# Mutating a minibinder against a DUF4326 protein

The target was a DUF4326 domain-containing protein from Alphaproteobacteria.

Target sequence: MIAAPRRPEVLNARVVGKSRPGAVYIGRPGPWGNPFSIGKHGSRDEVIAAYIGWLHDNPDVVARARRDLRGLDLICWCAPASCHGHILRDLALGNPLPPREAPRQPRLL

Starting minibinder: SSRHIALIAAALLMNGKYDRAERFLKRQMKLNPGISAKELMNEFMKVTPKDGGDILDDADEILSEIEKEQ

Predicted starting complex, target first:
Amino acid sequence: MIAAPRRPEVLNARVVGKSRPGAVYIGRPGPWGNPFSIGKHGSRDEVIAAYIGWLHDNPDVVARARRDLRGLDLICWCAPASCHGHILRDLALGNPLPPREAPRQPRLL
Amino acid sequence: SSRHIALIAAALLMNGKYDRAERFLKRQMKLNPGISAKELMNEFMKVTPKDGGDILDDADEILSEIEKEQ
């Protein structure tokens, strides 16, 4: 008997490539890419926080993620490290968008 | 060579020099039209440390934009 459908995973393109059945690439410059990059915009935590804020300002992207990513594995370059893919997966699972994050204090030093 | 191009650009990206890496890659692909974005991405994957996945997203973005312009 074939196993029940798995919970969608965030996968690393280095391991699985950018294309596989039942998965979607969520890196840049695609429609699911995080517009903020560590090379341009700050640390991983700052980039993720910026992405959350951007999603609050772009509810059409959130609606598309909930609709179109349902049931799909997501392919990025950063898994298993935290990245925007985990936020997209949570949206596709029907979870609420996280609240806007307050800036972390390190930038005040 | 494509290996050397990837090594230099990866070093720039690991040091937060996205714009310099972009300008370098644009110039090198113009000078070497036989080198594909796919070939360079494969070289990036070979030369990038395991914990360097963030620069691979940057590299892929840069190379995709360059191909779109050409």

Every structure and outcome here was computed, not measured in an assay.

## The loop before helix 4 and nearby L56

With K50E, the binder was predicted to grip the target about as well as the starting design. This loop residue only grazed the target's R14, whether lysine or glutamate, so reversing its charge produced no salt bridge. The binder's M45 lost its backbone hydrogen bond to R14, and L56 lost its packing there, at no evident cost. The starting sequence remained the working design.

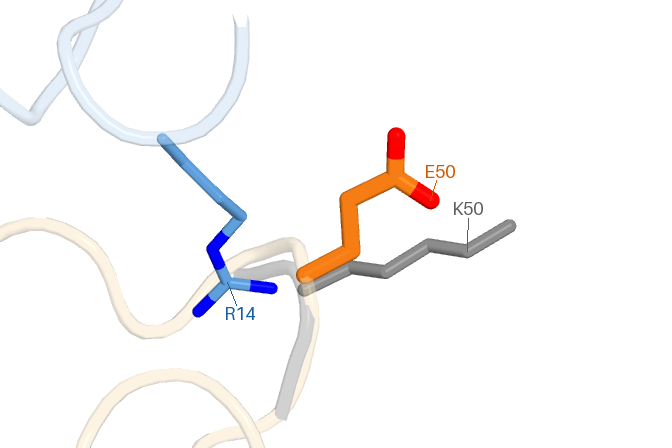
K50E near the target's R14, with the old side chain in gray, the new one in orange and the target residue in blue. Dashes in these pictures mark polar contacts in a single prediction; the text counts only contacts that most of the models share.

The next step tried L56V, and the modelled binding was weaker than the working design's. In the binder's helix 4, the leucine had rested against the target's R14 and W77. With valine, the binder could not be placed confidently. Valine is shorter and less comfortable in a helix, and either might have mattered. Leucine stayed.

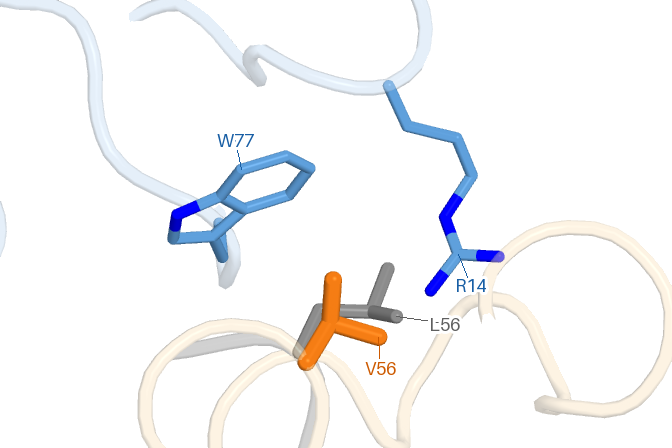
L56V beside the target's R14 and W77.

The L56Y variant probably bound worse, going by the prediction. It too lacked a reliable bound structure, so the tyrosine's contacts were unknown. Since a smaller and a larger side chain had both fallen short, the spot beside the target's R14 and W77 seemed to suit leucine's size and shape. The mutation was dropped.

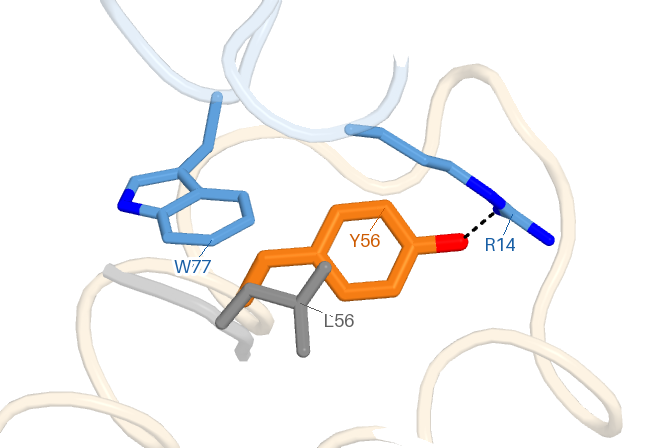
L56Y with the target's R14 and W77.

## Farther along helix 4, and back to the loop

For S64E, predicted binding held steady. The serine in helix 4 had touched the target's P29. Glutamate kept that contact and added a salt bridge to the target's K18, while the binder's D57 stopped packing against the target's R28. A surface salt bridge often gains little because both charges are already well served by water, which may have applied here. The working design kept serine.

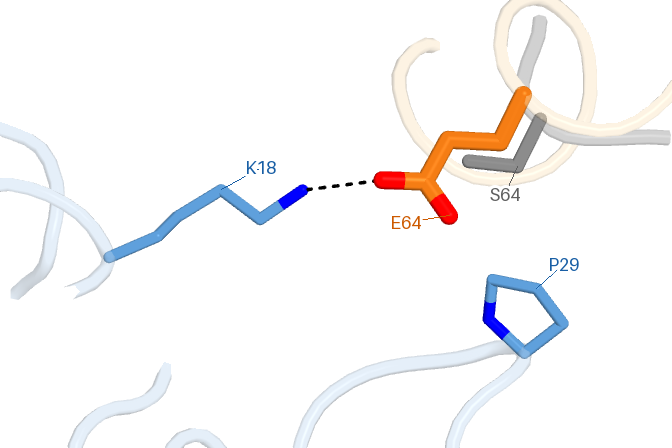
S64E alongside the target's K18 and P29.

For computed binding, T48S was neutral. The loop threonine had made a backbone hydrogen bond to the target's R14, whereas serine only brushed that residue, and the binder's L56 also lost its packing there. These particular contacts appeared dispensable, but the mutation offered no gain and was left out.

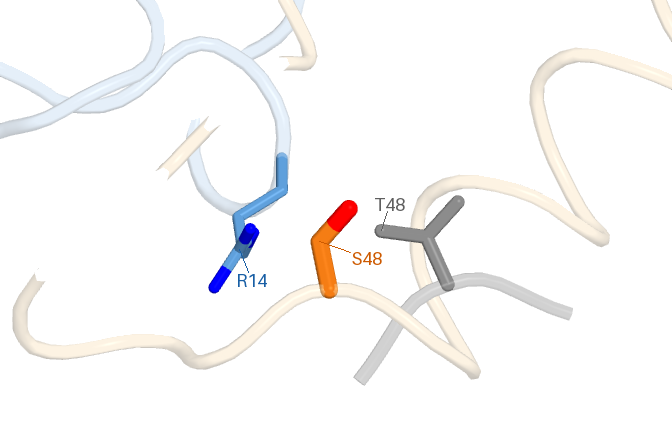
T48S next to the target's R14.

With E61I, the binder was expected to grip the target less well. The glutamate in helix 4 had lain against the target's R28 and P29 and formed a salt bridge with R28. The isoleucine variant gave no trustworthy complex. A branched hydrocarbon cannot pair with arginine's charge, a plausible reason for the drop, and E61 was retained.

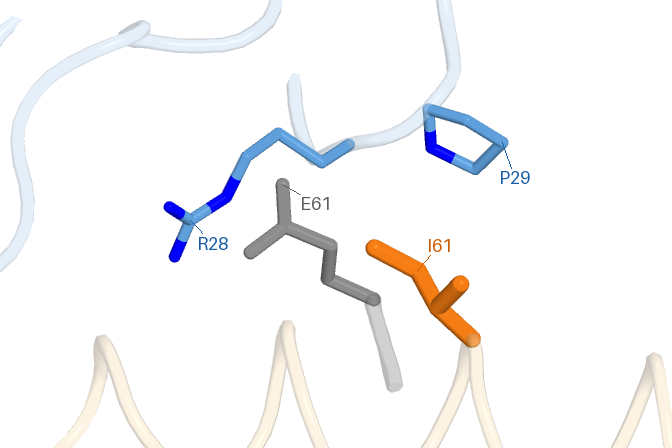
E61I near the target's R28 and P29.

## Around helix 2, and position 57

Y18D came next, with binding predicted to be about as strong as the working design's. The tyrosine in the binder's helix 2 had leaned on the target's K40. Aspartate preserved the contact and added a salt bridge, while the binder's D57 lost its packing against the target's R28. Once again an extra charge pair brought no net benefit, and tyrosine stayed.

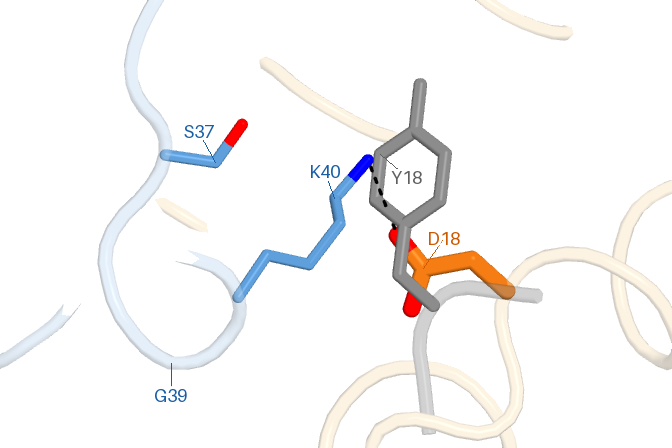
Y18D with the target's S37, G39 and K40.

The D57H variant probably bound better, according to the prediction. The aspartate in helix 4 had contacted the target's R28 and W77, making both a salt bridge with R28 and a hydrogen bond to its backbone. Histidine gave up the salt bridge, kept the rest and also reached the target's G27. Farther along, the binder's E65 came against the target's P29. A flat ring that could still hydrogen bond seemed more useful here than a negative charge. D57H entered the working design.

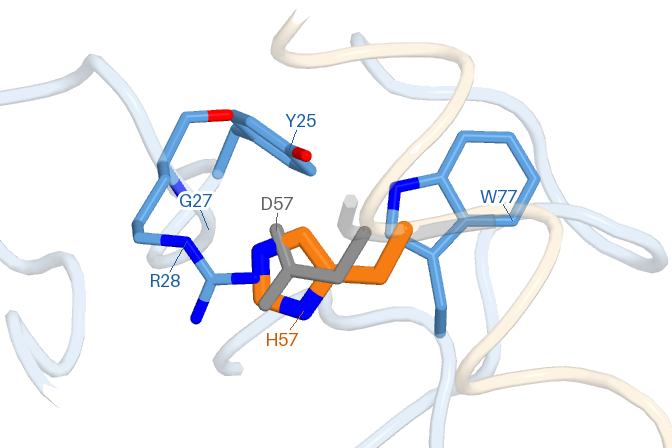
D57H among the target's Y25, G27, R28 and W77.

For G16N, modelled binding was higher. The glycine, in a loop just before helix 2, had made no consistent contact, and asparagine only skimmed the target's G39. So light a touch did not really explain the gain, though replacing a flexible glycine might have steadied the loop. G16N was carried forward with D57H.

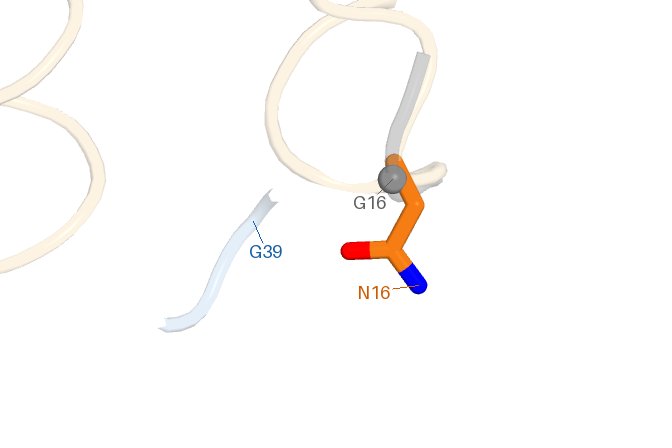
G16N beside the target's G39.

## Facing the target's R14 and K18

For predicted binding, P49K was strongly detrimental. The binder's loop proline had hydrogen bonded through its backbone to the target's R14, and lysine hardly reached that residue. Proline restricts backbone motion and may have held its carbonyl ready for the arginine. Lysine might have loosened the loop while bringing a like charge near R14. Proline was kept.

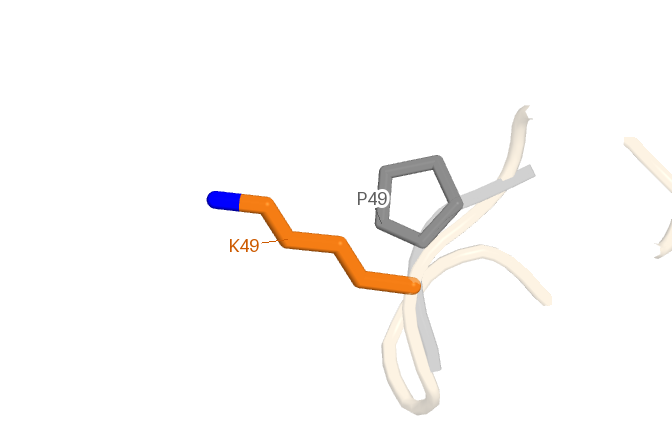
P49K, with no target residue close enough to be drawn.

With D60N, the computed grip on the target was far worse. The aspartate in helix 4 had sat against the target's K18 and W77, forming a salt bridge with K18 and a hydrogen bond with the target's Y25. No dependable binding arrangement emerged for the variant. Asparagine is nearly the same size but neutral, so it probably gave up the charge pair without supplying anything in exchange. The working design was unchanged.

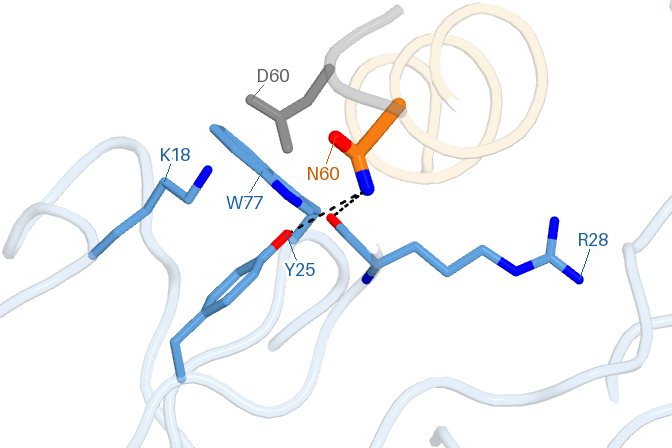
D60N with the target's K18, Y25, R28 and W77.

The following step combined M45E+K50Q, and the binder was predicted to bind more weakly than the working design. Position 45 in helix 3 and position 50 in the loop made backbone hydrogen bonds to the target's R14 both before and after, so the contacts left the drop unexplained. Neither mutation could be blamed alone, and both were discarded.

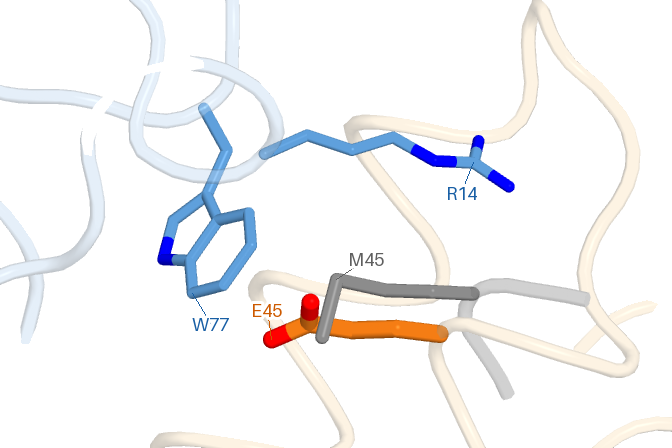
M45E near the target's R14 and W77.

## Facing the target's I38 to K40

The Y18F variant probably bound about equally well, as modelled. In the working design at this point, the helix 2 tyrosine only glanced off the target's K40, and phenylalanine, lacking the hydroxyl, made no lasting contact. Together with Y18D, this suggested that little depended on the binder's position 18. The mutation was not adopted.

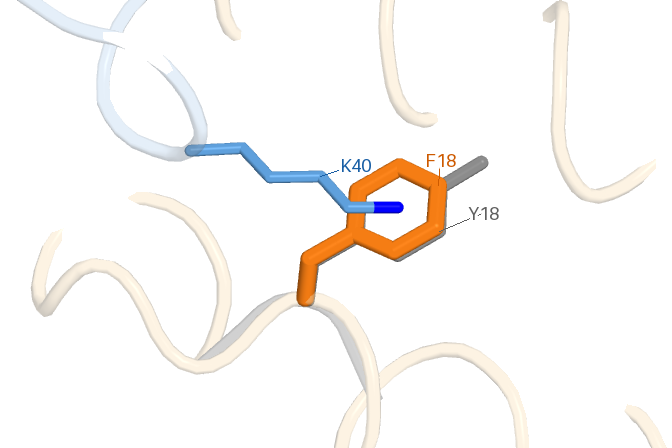
Y18F with the target's K40.

For D58N, expected binding was higher. The aspartate in helix 4 had formed a salt bridge with the target's R28. Asparagine hydrogen bonded to R28 instead, and also to the backbone of the target's I38. An amide can both donate and accept hydrogen bonds, whereas a carboxylate only accepts, which may have let it link these separate stretches of target loop. The same swap had been costly at position 60, so its value depended on the surroundings. D58N joined the working design.

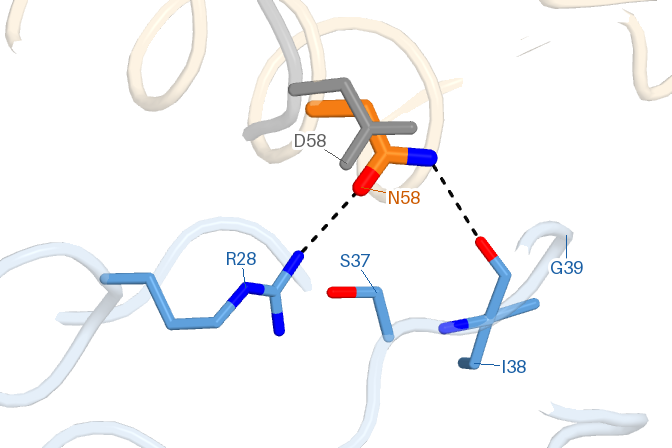
D58N among the target's R28, S37, I38 and G39.

For modelled binding, N16H+S64V was detrimental. The binder's loop residue N16 had by now settled against the target's G39, and histidine made only faint contact there. In helix 4, valine touched the target's P29 as serine had. Elsewhere, the binder's H57 lost its packing against the target's G27 and R28, along with its hydrogen bond to the R28 backbone. The binder's E61 gained a hydrogen bond to that backbone, and its D19 gained a salt bridge to the target's K40. The losses at H57 may have outweighed these gains, but which mutation caused them was unclear. Neither was kept.

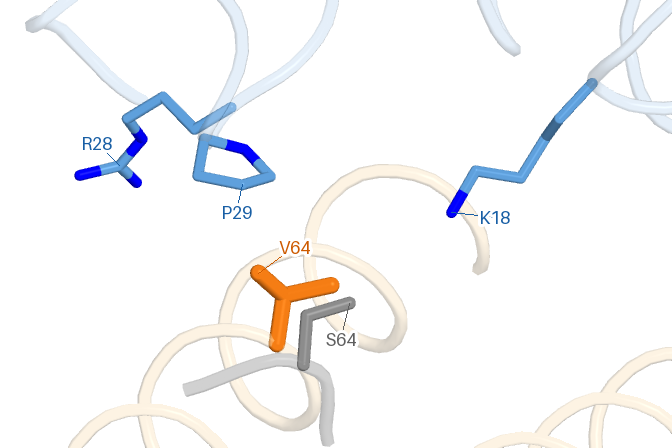
S64V beside the target's K18, R28 and P29.

## Helices 3 and 4 around the target's W77

With K46E+D60W, the binder was predicted to grip the target better. Position 46, in helix 3, had no persistent target contact before or after. At position 60, tryptophan gave up the salt bridge to the target's K18 and the hydrogen bond to its Y25, and lay against K18, Y25 and W77. The binder's M45 also shifted its packing from W77 to the target's R14.

Unlike asparagine, a broad indole ring could plausibly have repaid the lost charge pair by covering the aromatic residues and the lysine's hydrocarbon stem. K46E might also have helped, by making the binder less positive near a site rich in arginine and lysine. Neither was tried alone, so the credit belonged to the pair, and both were carried forward.

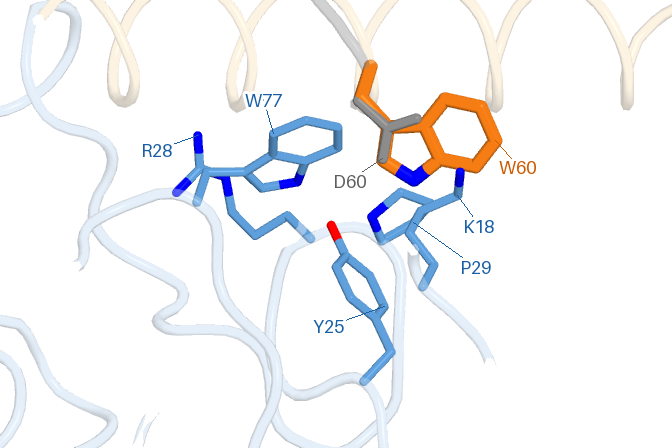
D60W with the target's K18, Y25, R28, P29 and W77.

H57F was evaluated next, and computed binding was far weaker than the working design's. The helix 4 histidine had nestled against the target's G27, R28 and W77 while hydrogen bonding to the R28 backbone. With phenylalanine, the binder's placement became uncertain. Aspartate and histidine had both made that hydrogen bond and phenylalanine's side chain cannot, so its loss was a likely cause, though the larger ring may also have crowded the site. Histidine stayed.

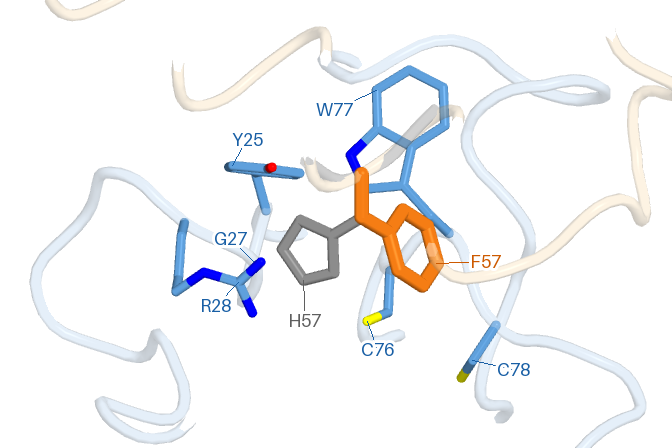
H57F laid onto the earlier design's pose, with the target's Y25, G27, R28, C76, W77 and C78.

## The whole interface

The best design overall was the one reached with K46E+D60W. It carried G16N+K46E+D57H+D58N+D60W, had a confidently modelled interface and was predicted to bind far better than the start.

Final minibinder: SSRHIALIAAALLMNNKYDRAERFLKRQMKLNPGISAKELMNEFMEVTPKDGGDILHNAWEILSEIEKEQ

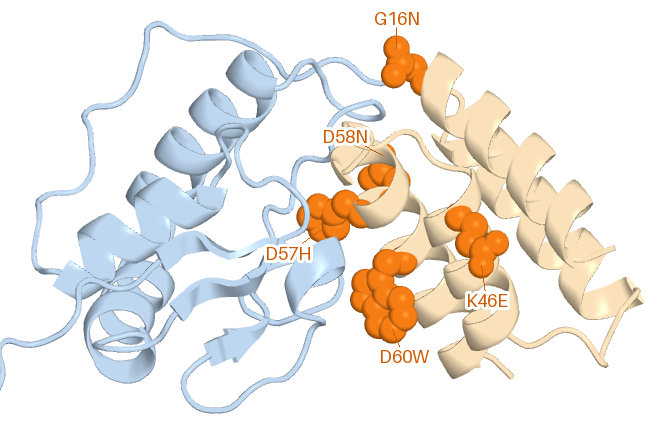
The final complex, with the target in pale blue, the binder in pale orange and the side chains that differ from the start as orange spheres.

The predictions favored a binder whose helix 4 carried most of the interface. They preferred leucine at 56 against the target's R14 and W77, and histidine at 57, a compact ring able to hydrogen bond to the target's R28 backbone. Position 58 suited an amide linking the target's R28 and I38, and position 61 a glutamate paired with R28. At 60, beside the target's K18, Y25 and W77, aspartate served, but tryptophan accompanied by K46E did better.

Outside that helix, the predictions favored proline at 49, in the loop whose backbone held the target's R14, and asparagine at 16 near the target's G39. New salt bridges from binder positions 18 and 64 added no clear benefit. The changes to avoid, by these predictions, were valine or tyrosine at 56, phenylalanine at 57, asparagine at 60, isoleucine at 61 and lysine at 49, along with the pairs M45E+K50Q and N16H+S64V. Although the target site was rich in positive charge, well-placed packing and hydrogen bonds often seemed to serve it better than another acidic side chain.